How does an antibody hold on to a surface where greasy side chains lie among charged groups and bare backbone? The hydrophobic parts need covering, yet every polar group that loses its water needs a new partner. This is the problem posed by a site on a flavodoxin-like domain-containing protein from Chloroflexota, where the start of the chain lies near a strand, a loop and the last helix. All structures here are computed, so every effect on binding should be read as a prediction and not as a measurement.

The target sequence is: MMNVLVLYQSRNGHTRAAAQAIAQAVQSQRHFASVRSVAEVRSTDVAQADALFIGTWTQGFILFGVKPAGASLWVPALPSLMNKPVGAYCTYRYNPRGSLNKLSDLLMGQGGRIVAQQAFHRDRLDVGMKPFVQSVLDAASGDRL

The starting antibody Fv is: VH: QVQLQESGPGLVKPSETLSLTCTVSGFSISRGIWHWVRQAPGKGLEWLGVINGQGQTFYNTPFTSRLTISVDTSKNQFSLKLSSVTAADTAVYYCARNYKDALEHWGQGTLVTVSS VL: EIVLTQSPDFQSVTPKEKVTITCRASQSVTKFLHWYQQKPDQSPKLLIKHASTLESGIPSRFSGSGSGTDFTLTINSLEAEDAATYYCQQSYRGLQTFGQGTKLEIK

Computed backbone of the complex, before any changes:
């Protein structure tokens, strides 16, 4: 039985919906899940978590570059991620391109151990959800061995 | 060192609610994962349910309609209520702390007898 | 739901003998299986976690092995104080389950 923390940065609610879907997938495996915006997270929330999911929406168009929205500003403002297993995710409209790699690099700089990545199309949040959640839960379970 | 101790009435009448409290010392209840387990006389261990420091719960399937587990962080306690008890609910009740999926710390147990 | 079946239910044993208790899971639990000892009128005591890791303060005559569905608790050179009931418990799924128990008595 684990405590899982799901963090999101959202503009239009799509990433919040993805965070809620991740939490439901975690709960379906009988683990505890808490959903928080990146603005609300505290160091005690991170300390209590066995695993994290951290995600944002994508900004820009395919022709002009796509990146994780504002992540260069809000990721360094997070509490230390304490080398805990992290699933990095984003929501996108057209194409996420390298946004997850950028997000993951920033999160590693904040002390996160990136064990999985998943981009969700904002209208198909279920696609890729189960393997993504399972990969992070498996990594967190292995840390407890 | 983490210590757990169960407390509550040792005798409960049929159809009433069994109510127990586990007092935790040496560790903040808000940081842990806490279980209730029971054992009928001469029988094996039966898992009842689990709560975290935020009050989220999972219950064993047979108990979902009758069992409530709650946490009081100000008293560093968690509690169990089992409604509509029968003689089948007579057991020793244990509280336990989960650490990395194993139940490392156990209370001493308290016998609850359901009898008229 | 994962069912754990222990064997034997009961065993009468002589001191200094090697004792083996098995636990079989209805589905794989990987290494998330734990062993407990319970003496009469006492709380259960964790012996072995994650199939094979000996808990601090437990005598080295206790050992565990297995992964997936088949697990074994071994007591090398049984001592009189080892007379107890032994339980396996899985934690792979969030709903916890215990085996039915194995009672060891001294001859």
């Amino acid at each position: 039985m684990m405590n899982v923390l799901v963090l999101y940065q959202s503009r239009n609610g799509h990433t919040r919906a993805a965070a809620q879907a991740i939490a439901q997938a975690v709960q379906s495996q009988r683990h505890f899940a808490s959903v928080r915006s990146v603005a609300e997270v505290r160091s005690t929330d991170v300390a209590q978590a066995d695993a994290l999911f951290i995600g944002t929406w994508t900004q820009g168009f395919i022709l002009f570059g796509v990146k994780p929205a504002g992540a260069s500003l809000w990721v360094p403002a997070l509490p230390s991620l304490m080398n805990k297993p992290v699933g990095a995710y984003c929501t996108y409209r057209y194409n996420p391109r390298g946004s997850l790699n950028k997000l993951s690099d920033l999160l590693m700089g904040q002390g996160g151990r990136i064990v999985a990545q998943q981009a969700f199309h904002r209208d198909r949040l279920d696609v890729g959800m189960k393997p993504f959640v399972q990969s992070v839960l498996d990594a967190a379970s292995g840390d407890r061995l | 060192q983490v210590q757990l101790q169960e407390s509550g009435p040792g005798l409960v009448k049929p159809s009433e609610t069994l109510s127990l409290t586990c007092t935790v010392s040496g560790f903040s209840i808000s940081r842990g994962i806490w279980h209730w387990v029971r054992q009928a006389p001469g029988k094996g261990l039966e898992w009842l349910g689990v709560i975290n420091g935020q009050g989220q719960t999972f219950y064993n399937t047979p108990f979902t309609s009758r069992l409530t587990i709650s946490v009081d962080t100000s008293k560093n306690q968690f509690s169990l209520k089992l409604s509509s008890v029968t003689a089948a609910d007579t057991a020793v009740y244990y509280c336990a702390r989960n650490y990395k999926d194993a139940l490392e710390h156990w209370g001493q147990g308290t016998l609850v007898t359901v009898s008229s | 739901e994962i069912v754990l079946t222990q064997s034997p239910d009961f065993q009468s044993v002589t001191p200094k003998e090697k004792v083996t208790i098995t636990c079989r899971a209805s589905q794989s639990v990987t290494k998330f299986l734990h062993w407990y000892q319970q003496k009469p009128d006492q709380s259960p005591k964790l012996l072995i976690k994650h199939a094979s890791t000996l808990e601090s303060g437990i005598p080295s005559r206790f050992s565990g092995s297995g992964s997936g569905t088949d697990f074994t608790l071994t007591i090398n050179s049984l001592e009189a104080e080892d007379a107890a009931t032994y339980y396996c418990q899985q934690s792979y799924r969030g709903l916890q389950t215990f085996g039915q128990g194995t009672k060891l008595e001294i001859k």

Numbering runs sequentially along each chain, without an antibody numbering scheme. Antibody residues are marked heavy or light, and all others belong to the target.

In the starting model, heavy Ile33, Val50, Asn52, Gln56 and Phe58 gather around target Phe32, and heavy Ile33 and Phe58 also cover target Met1. Heavy Asp101 forms a salt bridge with target Arg144, while light Phe32 and His50 rest against target Leu145. Each mutant is made from the best design so far, the incumbent, and compared with it.

The first mutant combines heavy Asn52Leu with light Leu95Asp and is far less likely to bind, by the model. Heavy Asn52 hydrogen-bonds to target Asn3 and lies against target Phe32, while light Leu95 only grazes target Arg30. A leucine side chain cannot make that hydrogen bond, which may be part of the cost. However, the mutant has no reliable modelled pose, and the two swaps cannot be judged separately.

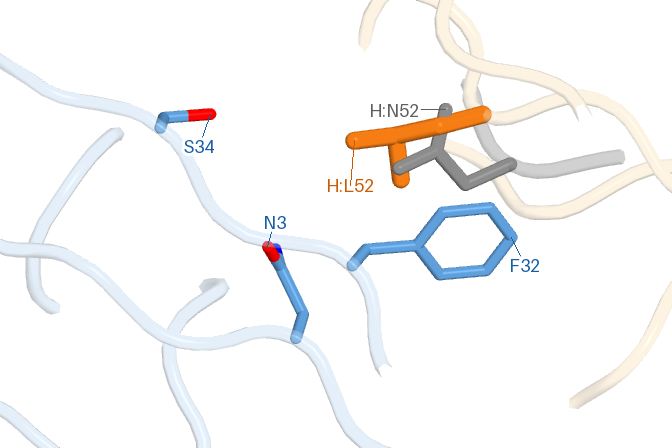
Heavy Asn52Leu beside target Asn3, Phe32 and Ser34, with the old side chain in gray, the new one in orange and target residues in blue. The close-ups each come from a single predicted structure, whose polar contacts are dashed; the discussion ignores those that don't recur across predictions.

Heavy Ile33Phe with light Thr30Asn is predicted to improve binding. The isoleucine touches target Met1 and Phe32, and the larger ring keeps both while reaching Met2 and Asn3. Light position 30 has no lasting contact in either form. The broader packing is a plausible cause, though the pairing leaves that unproven. Heavy Lys100 loses its contact with target Arg144, and heavy Asp101 its hydrogen bond to the Met1 backbone. Both swaps carry forward.

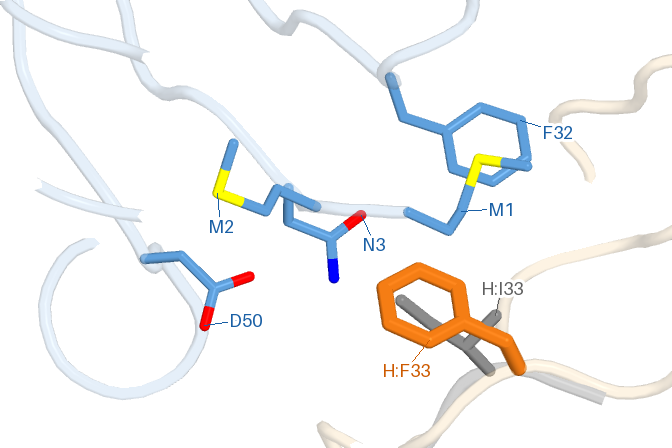
Heavy Ile33Phe with target Met1, Met2, Asn3 and Phe32.

Heavy Val50Ile leaves predicted binding about the same. The valine leans on target Phe32, whereas the isoleucine, one carbon larger, leans on Met1. This looks like an even trade of hydrophobic contacts, and the incumbent keeps its valine.

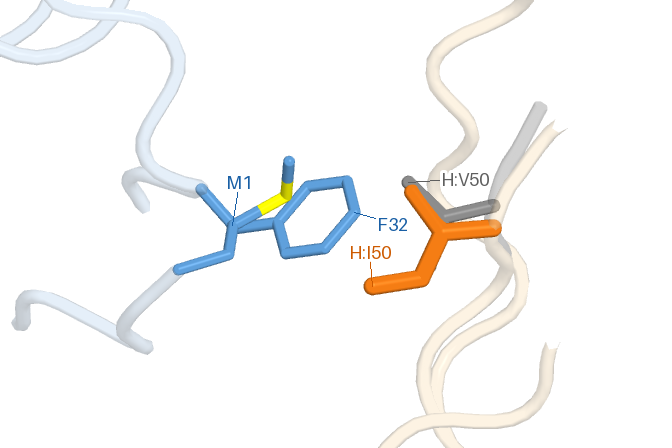
Heavy Val50Ile with target Met1 and Phe32.

A mutant carrying heavy Phe33Leu, Phe58Lys and Ala102Val is far inferior by the score. In the incumbent, heavy Phe33 covers the start of the target chain, heavy Phe58 spans target Met1, Arg30, His31 and Phe32, and heavy Ala102 makes no stable contact. Removing both rings and placing a positive charge near Arg30 could well disrupt this patch. With no dependable pose for the mutant, that remains an inference.

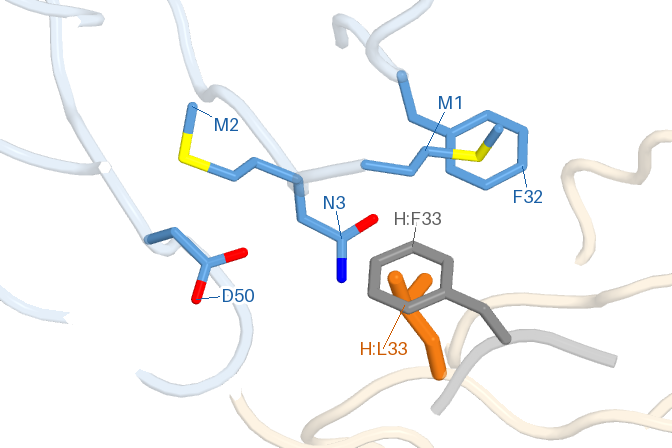
Heavy Phe33Leu near target Met1, Met2, Asn3 and Phe32.

On its own, light Phe32Leu is predicted to impair binding. The ring lies against target Ser141 and Leu145, and the leucine holds on to neither. Since both side chains are hydrophobic, the position probably depends on the reach or flat face of the ring. The phenylalanine stays.

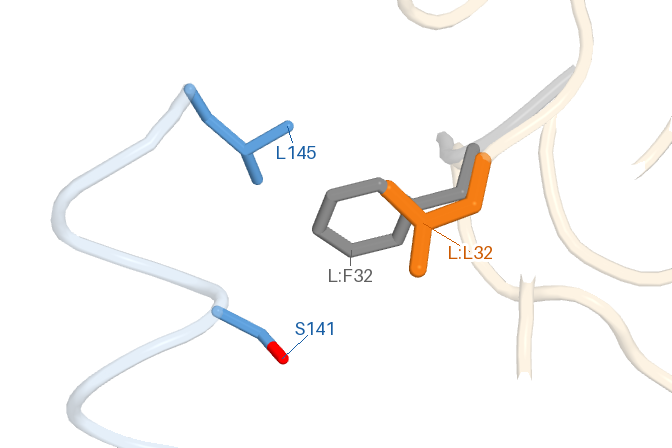
Light Phe32Leu with target Ser141 and Leu145.

With heavy Asn98Glu, the antibody is more likely to bind, by the model. The asparagine has no consistent partner on the target, but the longer glutamate lies against Met1 and hydrogen-bonds to its backbone. Heavy Val50 also gains packing with Met1, as does heavy Asp101 with Arg144. A carboxylate may suit this spot because a free amino terminus can carry a positive charge, although that would change if the target chain were part of a longer protein. This mutant becomes the incumbent.

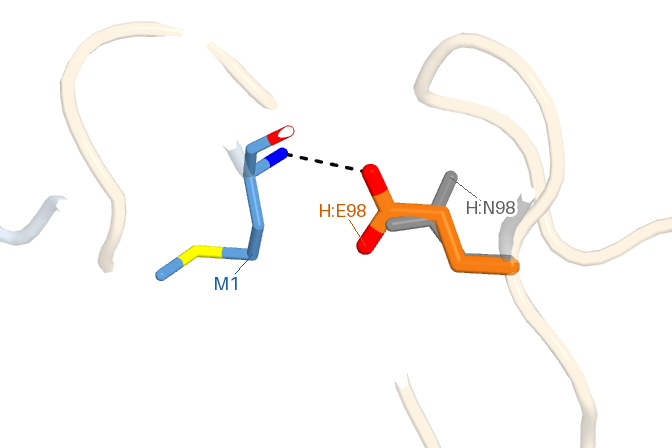
Heavy Asn98Glu beside target Met1.

Three light chain swaps together, Phe32Asn, Arg93Gln and Gly94Ser, are predicted to impair binding severely. Light position 32 leaves target Ser141 and Leu145 and now only brushes Arg30, which suggests a shifted pose. Light Gln93 grazes Arg30, light Ser94 sits against it, and the backbone of light Ser91 hydrogen-bonds to it. Heavy Asp101 regains its bond to the Met1 backbone, but packing is lost between heavy Val50 and target Phe32, heavy Phe58 and Arg30, and heavy Asp101 and Arg144. The result fits the earlier cost of removing the light chain ring, though all three swaps may contribute.

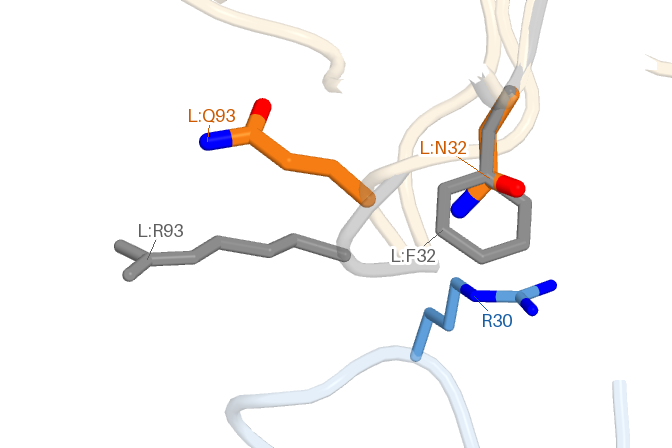
Light Phe32Asn and Arg93Gln near target Arg30, with the old antibody laid onto the new pose.

Light Gln96Ile is roughly level with the incumbent by the score. The glutamine only skims target Met1, and the isoleucine makes no persistent contact, so little changes at the interface. The swap is not kept.

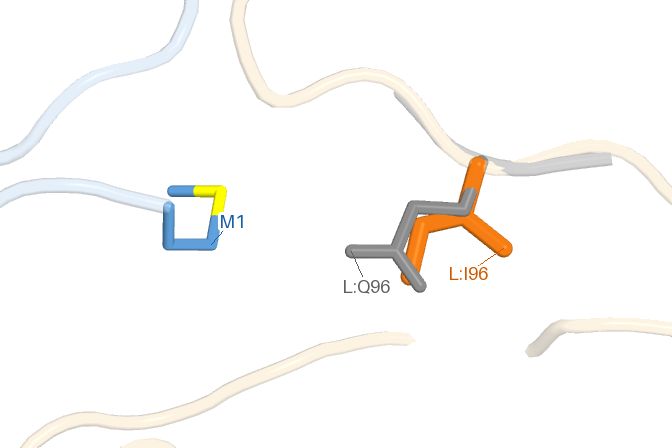
Light Gln96Ile near target Met1.

Combining heavy Ser30Thr, heavy Gln54Ser and light Gln96Met gives a mutant about as likely to bind, by the model. In the incumbent, heavy Gln54 hydrogen-bonds to target Gln48, heavy Ser30 brushes the same residue, and light Gln96 brushes Met1. None of the replacements keeps a steady contact. The lost hydrogen bond may be worth little because water can replace it at the rim of an interface. The incumbent stands.

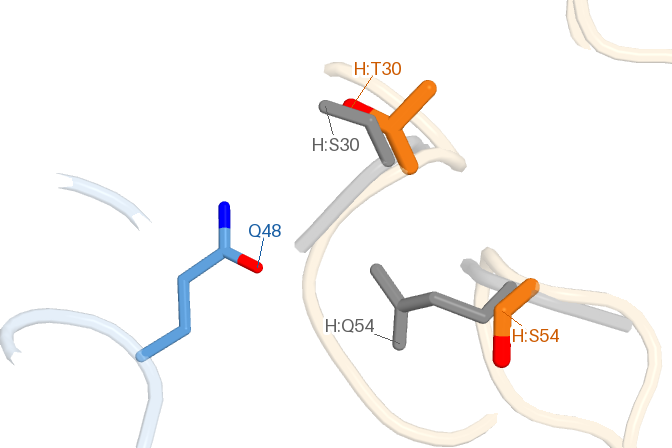
Heavy Gln54Ser and Ser30Thr with target Gln48.

Heavy Asp101Arg is inferior by the score. The aspartate lies against target Arg144 and forms a salt bridge with it. The arginine hydrogen-bonds to Ser141 instead, and heavy Val50 loses contact with target Phe32. The likely lesson is that a new hydrogen bond does not repay the loss of a charge pair here.

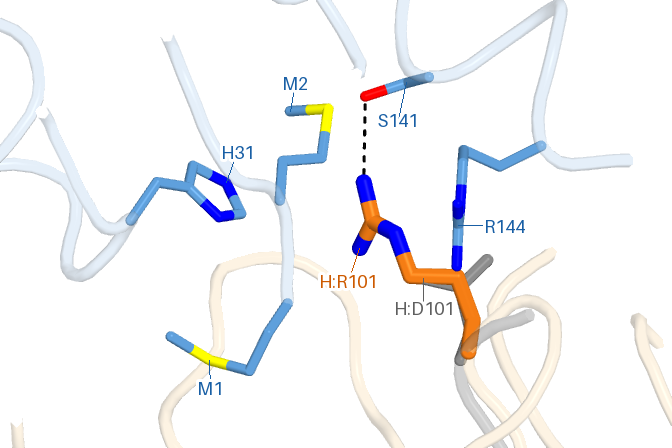
Heavy Asp101Arg with target Met1, Ser141 and Arg144.

The heavy chain swaps Arg31Leu, Phe33Tyr and Asn52Lys make the antibody far less likely to bind, by the model. Heavy Tyr33 keeps target Met1 and Phe32 but gives up Met2 and Asn3, and heavy Gln54 loses its bond to Gln48. Heavy Lys52 preserves the asparagine's contacts with target Asn3 and Phe32, and heavy position 31 still just grazes Gln48. These modest changes do not explain so large a fall. Partly burying a charge or a hydroxyl is one possible cost.

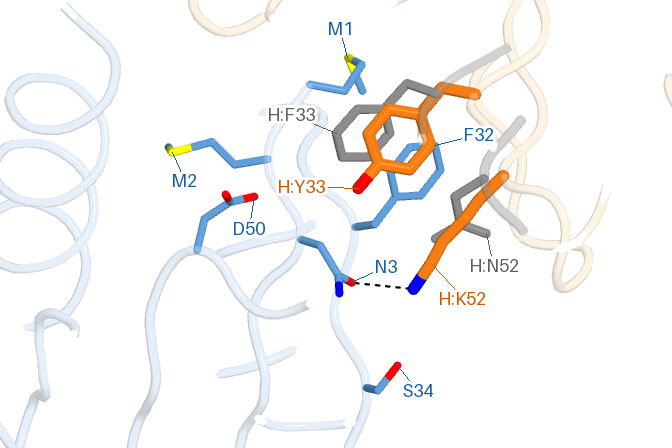
Heavy Phe33Tyr and Asn52Lys with target Met1, Met2, Asn3 and Phe32.

Heavy Phe33Ile, light Leu95Thr and light Gln96Ile together are superior by the score. Back at isoleucine, heavy position 33 touches only target Met1 and Phe32. Light Thr95 has less contact with Arg30 than the leucine does, light Ile96 has no regular partner, and heavy Asn52 and Gln54 lose their hydrogen bonds to Asn3 and Gln48.

The gains lie elsewhere: light His50 meets target Arg144, light Arg93 forms a salt bridge with Asp138, and the backbone of light Gly94 hydrogen-bonds to Arg30. The combination seems to seat the light chain better. No single swap can take the credit, and light Gln96Ile alone is neutral. All three pass into the new incumbent.

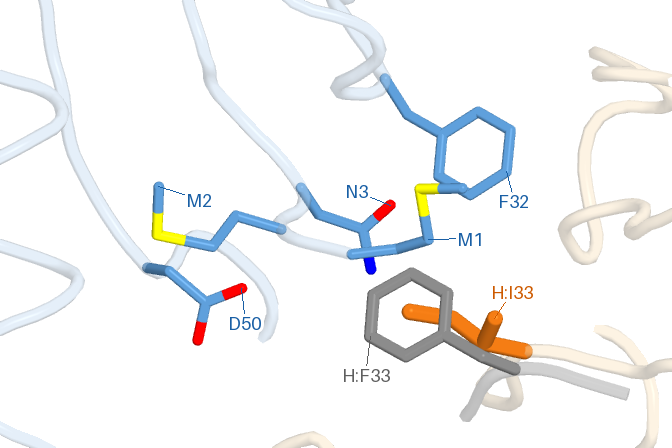
Heavy Phe33Ile with target Met1, Met2, Asn3 and Phe32.

Heavy Asp101Ser is predicted to impair binding greatly. The serine hydrogen-bonds to target Arg144, but the aspartate's salt bridge and packing are gone, and light His50 also loses Arg144. Heavy Glu98 takes up a salt bridge with that arginine, heavy Trp47 reaches Met1, and heavy Asn52 regains Asn3, yet these do not compensate. Together with the arginine swap, this suggests that the negative charge matters at this particular position.

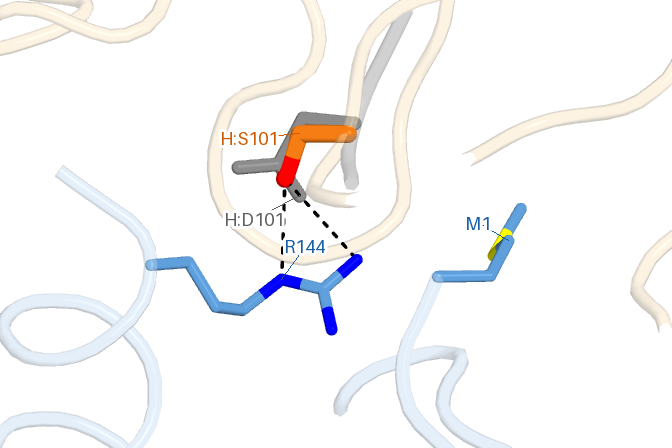
Heavy Asp101Ser with target Met1 and Arg144.

Pairing heavy Phe58Leu with heavy Glu98Gln yields a mutant less likely to bind, by the model. The leucine touches the same target residues as the ring, and the glutamine keeps the hydrogen bond to the Met1 backbone but loses the packing. Heavy Ile33 comes away from target Met1 and Phe32, while new contacts link heavy Trp47 to Met1, heavy Asn52 to Asn3, and the backbone of heavy Tyr59 to Arg30. A looser hydrophobic patch, the missing charge or both could be responsible.

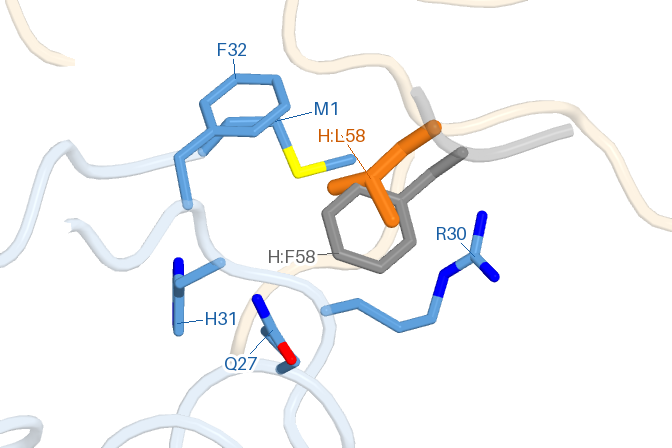
Heavy Phe58Leu with target Met1, Arg30, His31 and Phe32.

Light Asn30Gln makes no appreciable difference to predicted binding. The asparagine only brushes target Leu145 and the glutamine has no settled contact, as befits a peripheral position. The incumbent is retained.

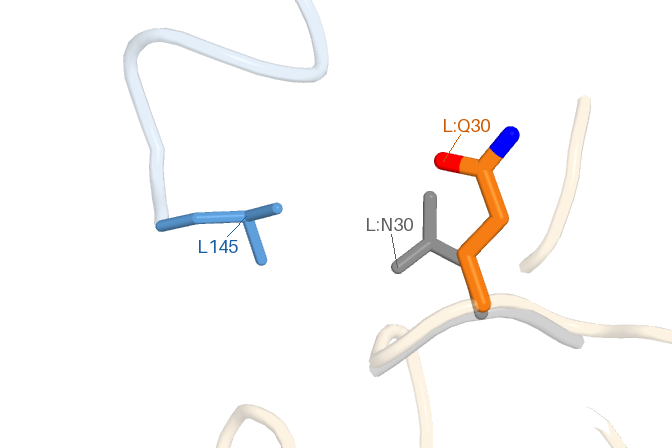
Light Asn30Gln near target Leu145.

The best design of the series is therefore the incumbent formed by heavy Phe33Ile, light Leu95Thr and light Gln96Ile. Since heavy position 33 is back where it began, its net differences from the start are heavy Asn98Glu and light Thr30Asn, Leu95Thr and Gln96Ile. It is far superior to the start by the score, and its interface is modelled with confidence.

Its sequence is: VH: QVQLQESGPGLVKPSETLSLTCTVSGFSISRGIWHWVRQAPGKGLEWLGVINGQGQTFYNTPFTSRLTISVDTSKNQFSLKLSSVTAADTAVYYCAREYKDALEHWGQGTLVTVSS VL: EIVLTQSPDFQSVTPKEKVTITCRASQSVNKFLHWYQQKPDQSPKLLIKHASTLESGIPSRFSGSGSGTDFTLTINSLEAEDAATYYCQQSYRGTITFGQGTKLEIK

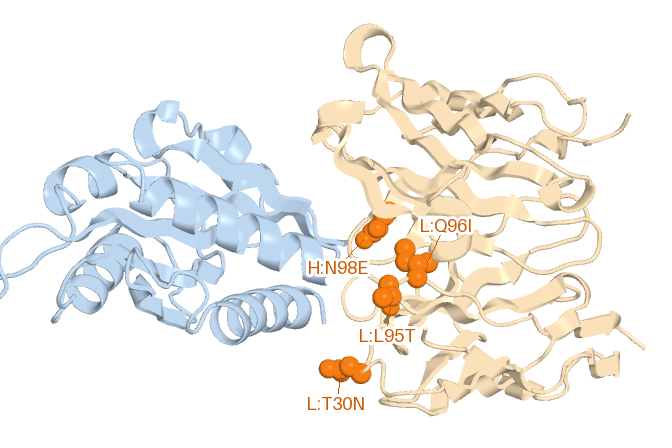
The whole final complex, with the target in pale blue, the antibody in pale orange and the side chains that differ from the start as orange spheres.

Against this target, the predictions favor hydrophobic cover over Met1 and Phe32, supplied by heavy Phe58, valine or isoleucine at heavy 50, and isoleucine or phenylalanine at heavy 33, depending on the accompanying residues. The clearest preferences, each isolated by a single swap, are glutamate at heavy 98 for target Met1, aspartate at heavy 101 for Arg144, and phenylalanine at light 32 for Ser141 and Leu145. The best model adds light Arg93 against target Asp138 and the backbone of light Gly94 against Arg30, while light positions 30 and 96 and heavy positions 30 and 54 appear tolerant.

The predictions argue against replacing the acid at heavy 101 or shrinking the ring at light 32. Less directly, because those swaps come in groups, they also disfavor removing the ring at heavy 58 or putting leucine or lysine at heavy 52. What they reward is close packing on the target's exposed hydrophobic side chains, with acidic groups placed to meet its amino terminus and Arg144.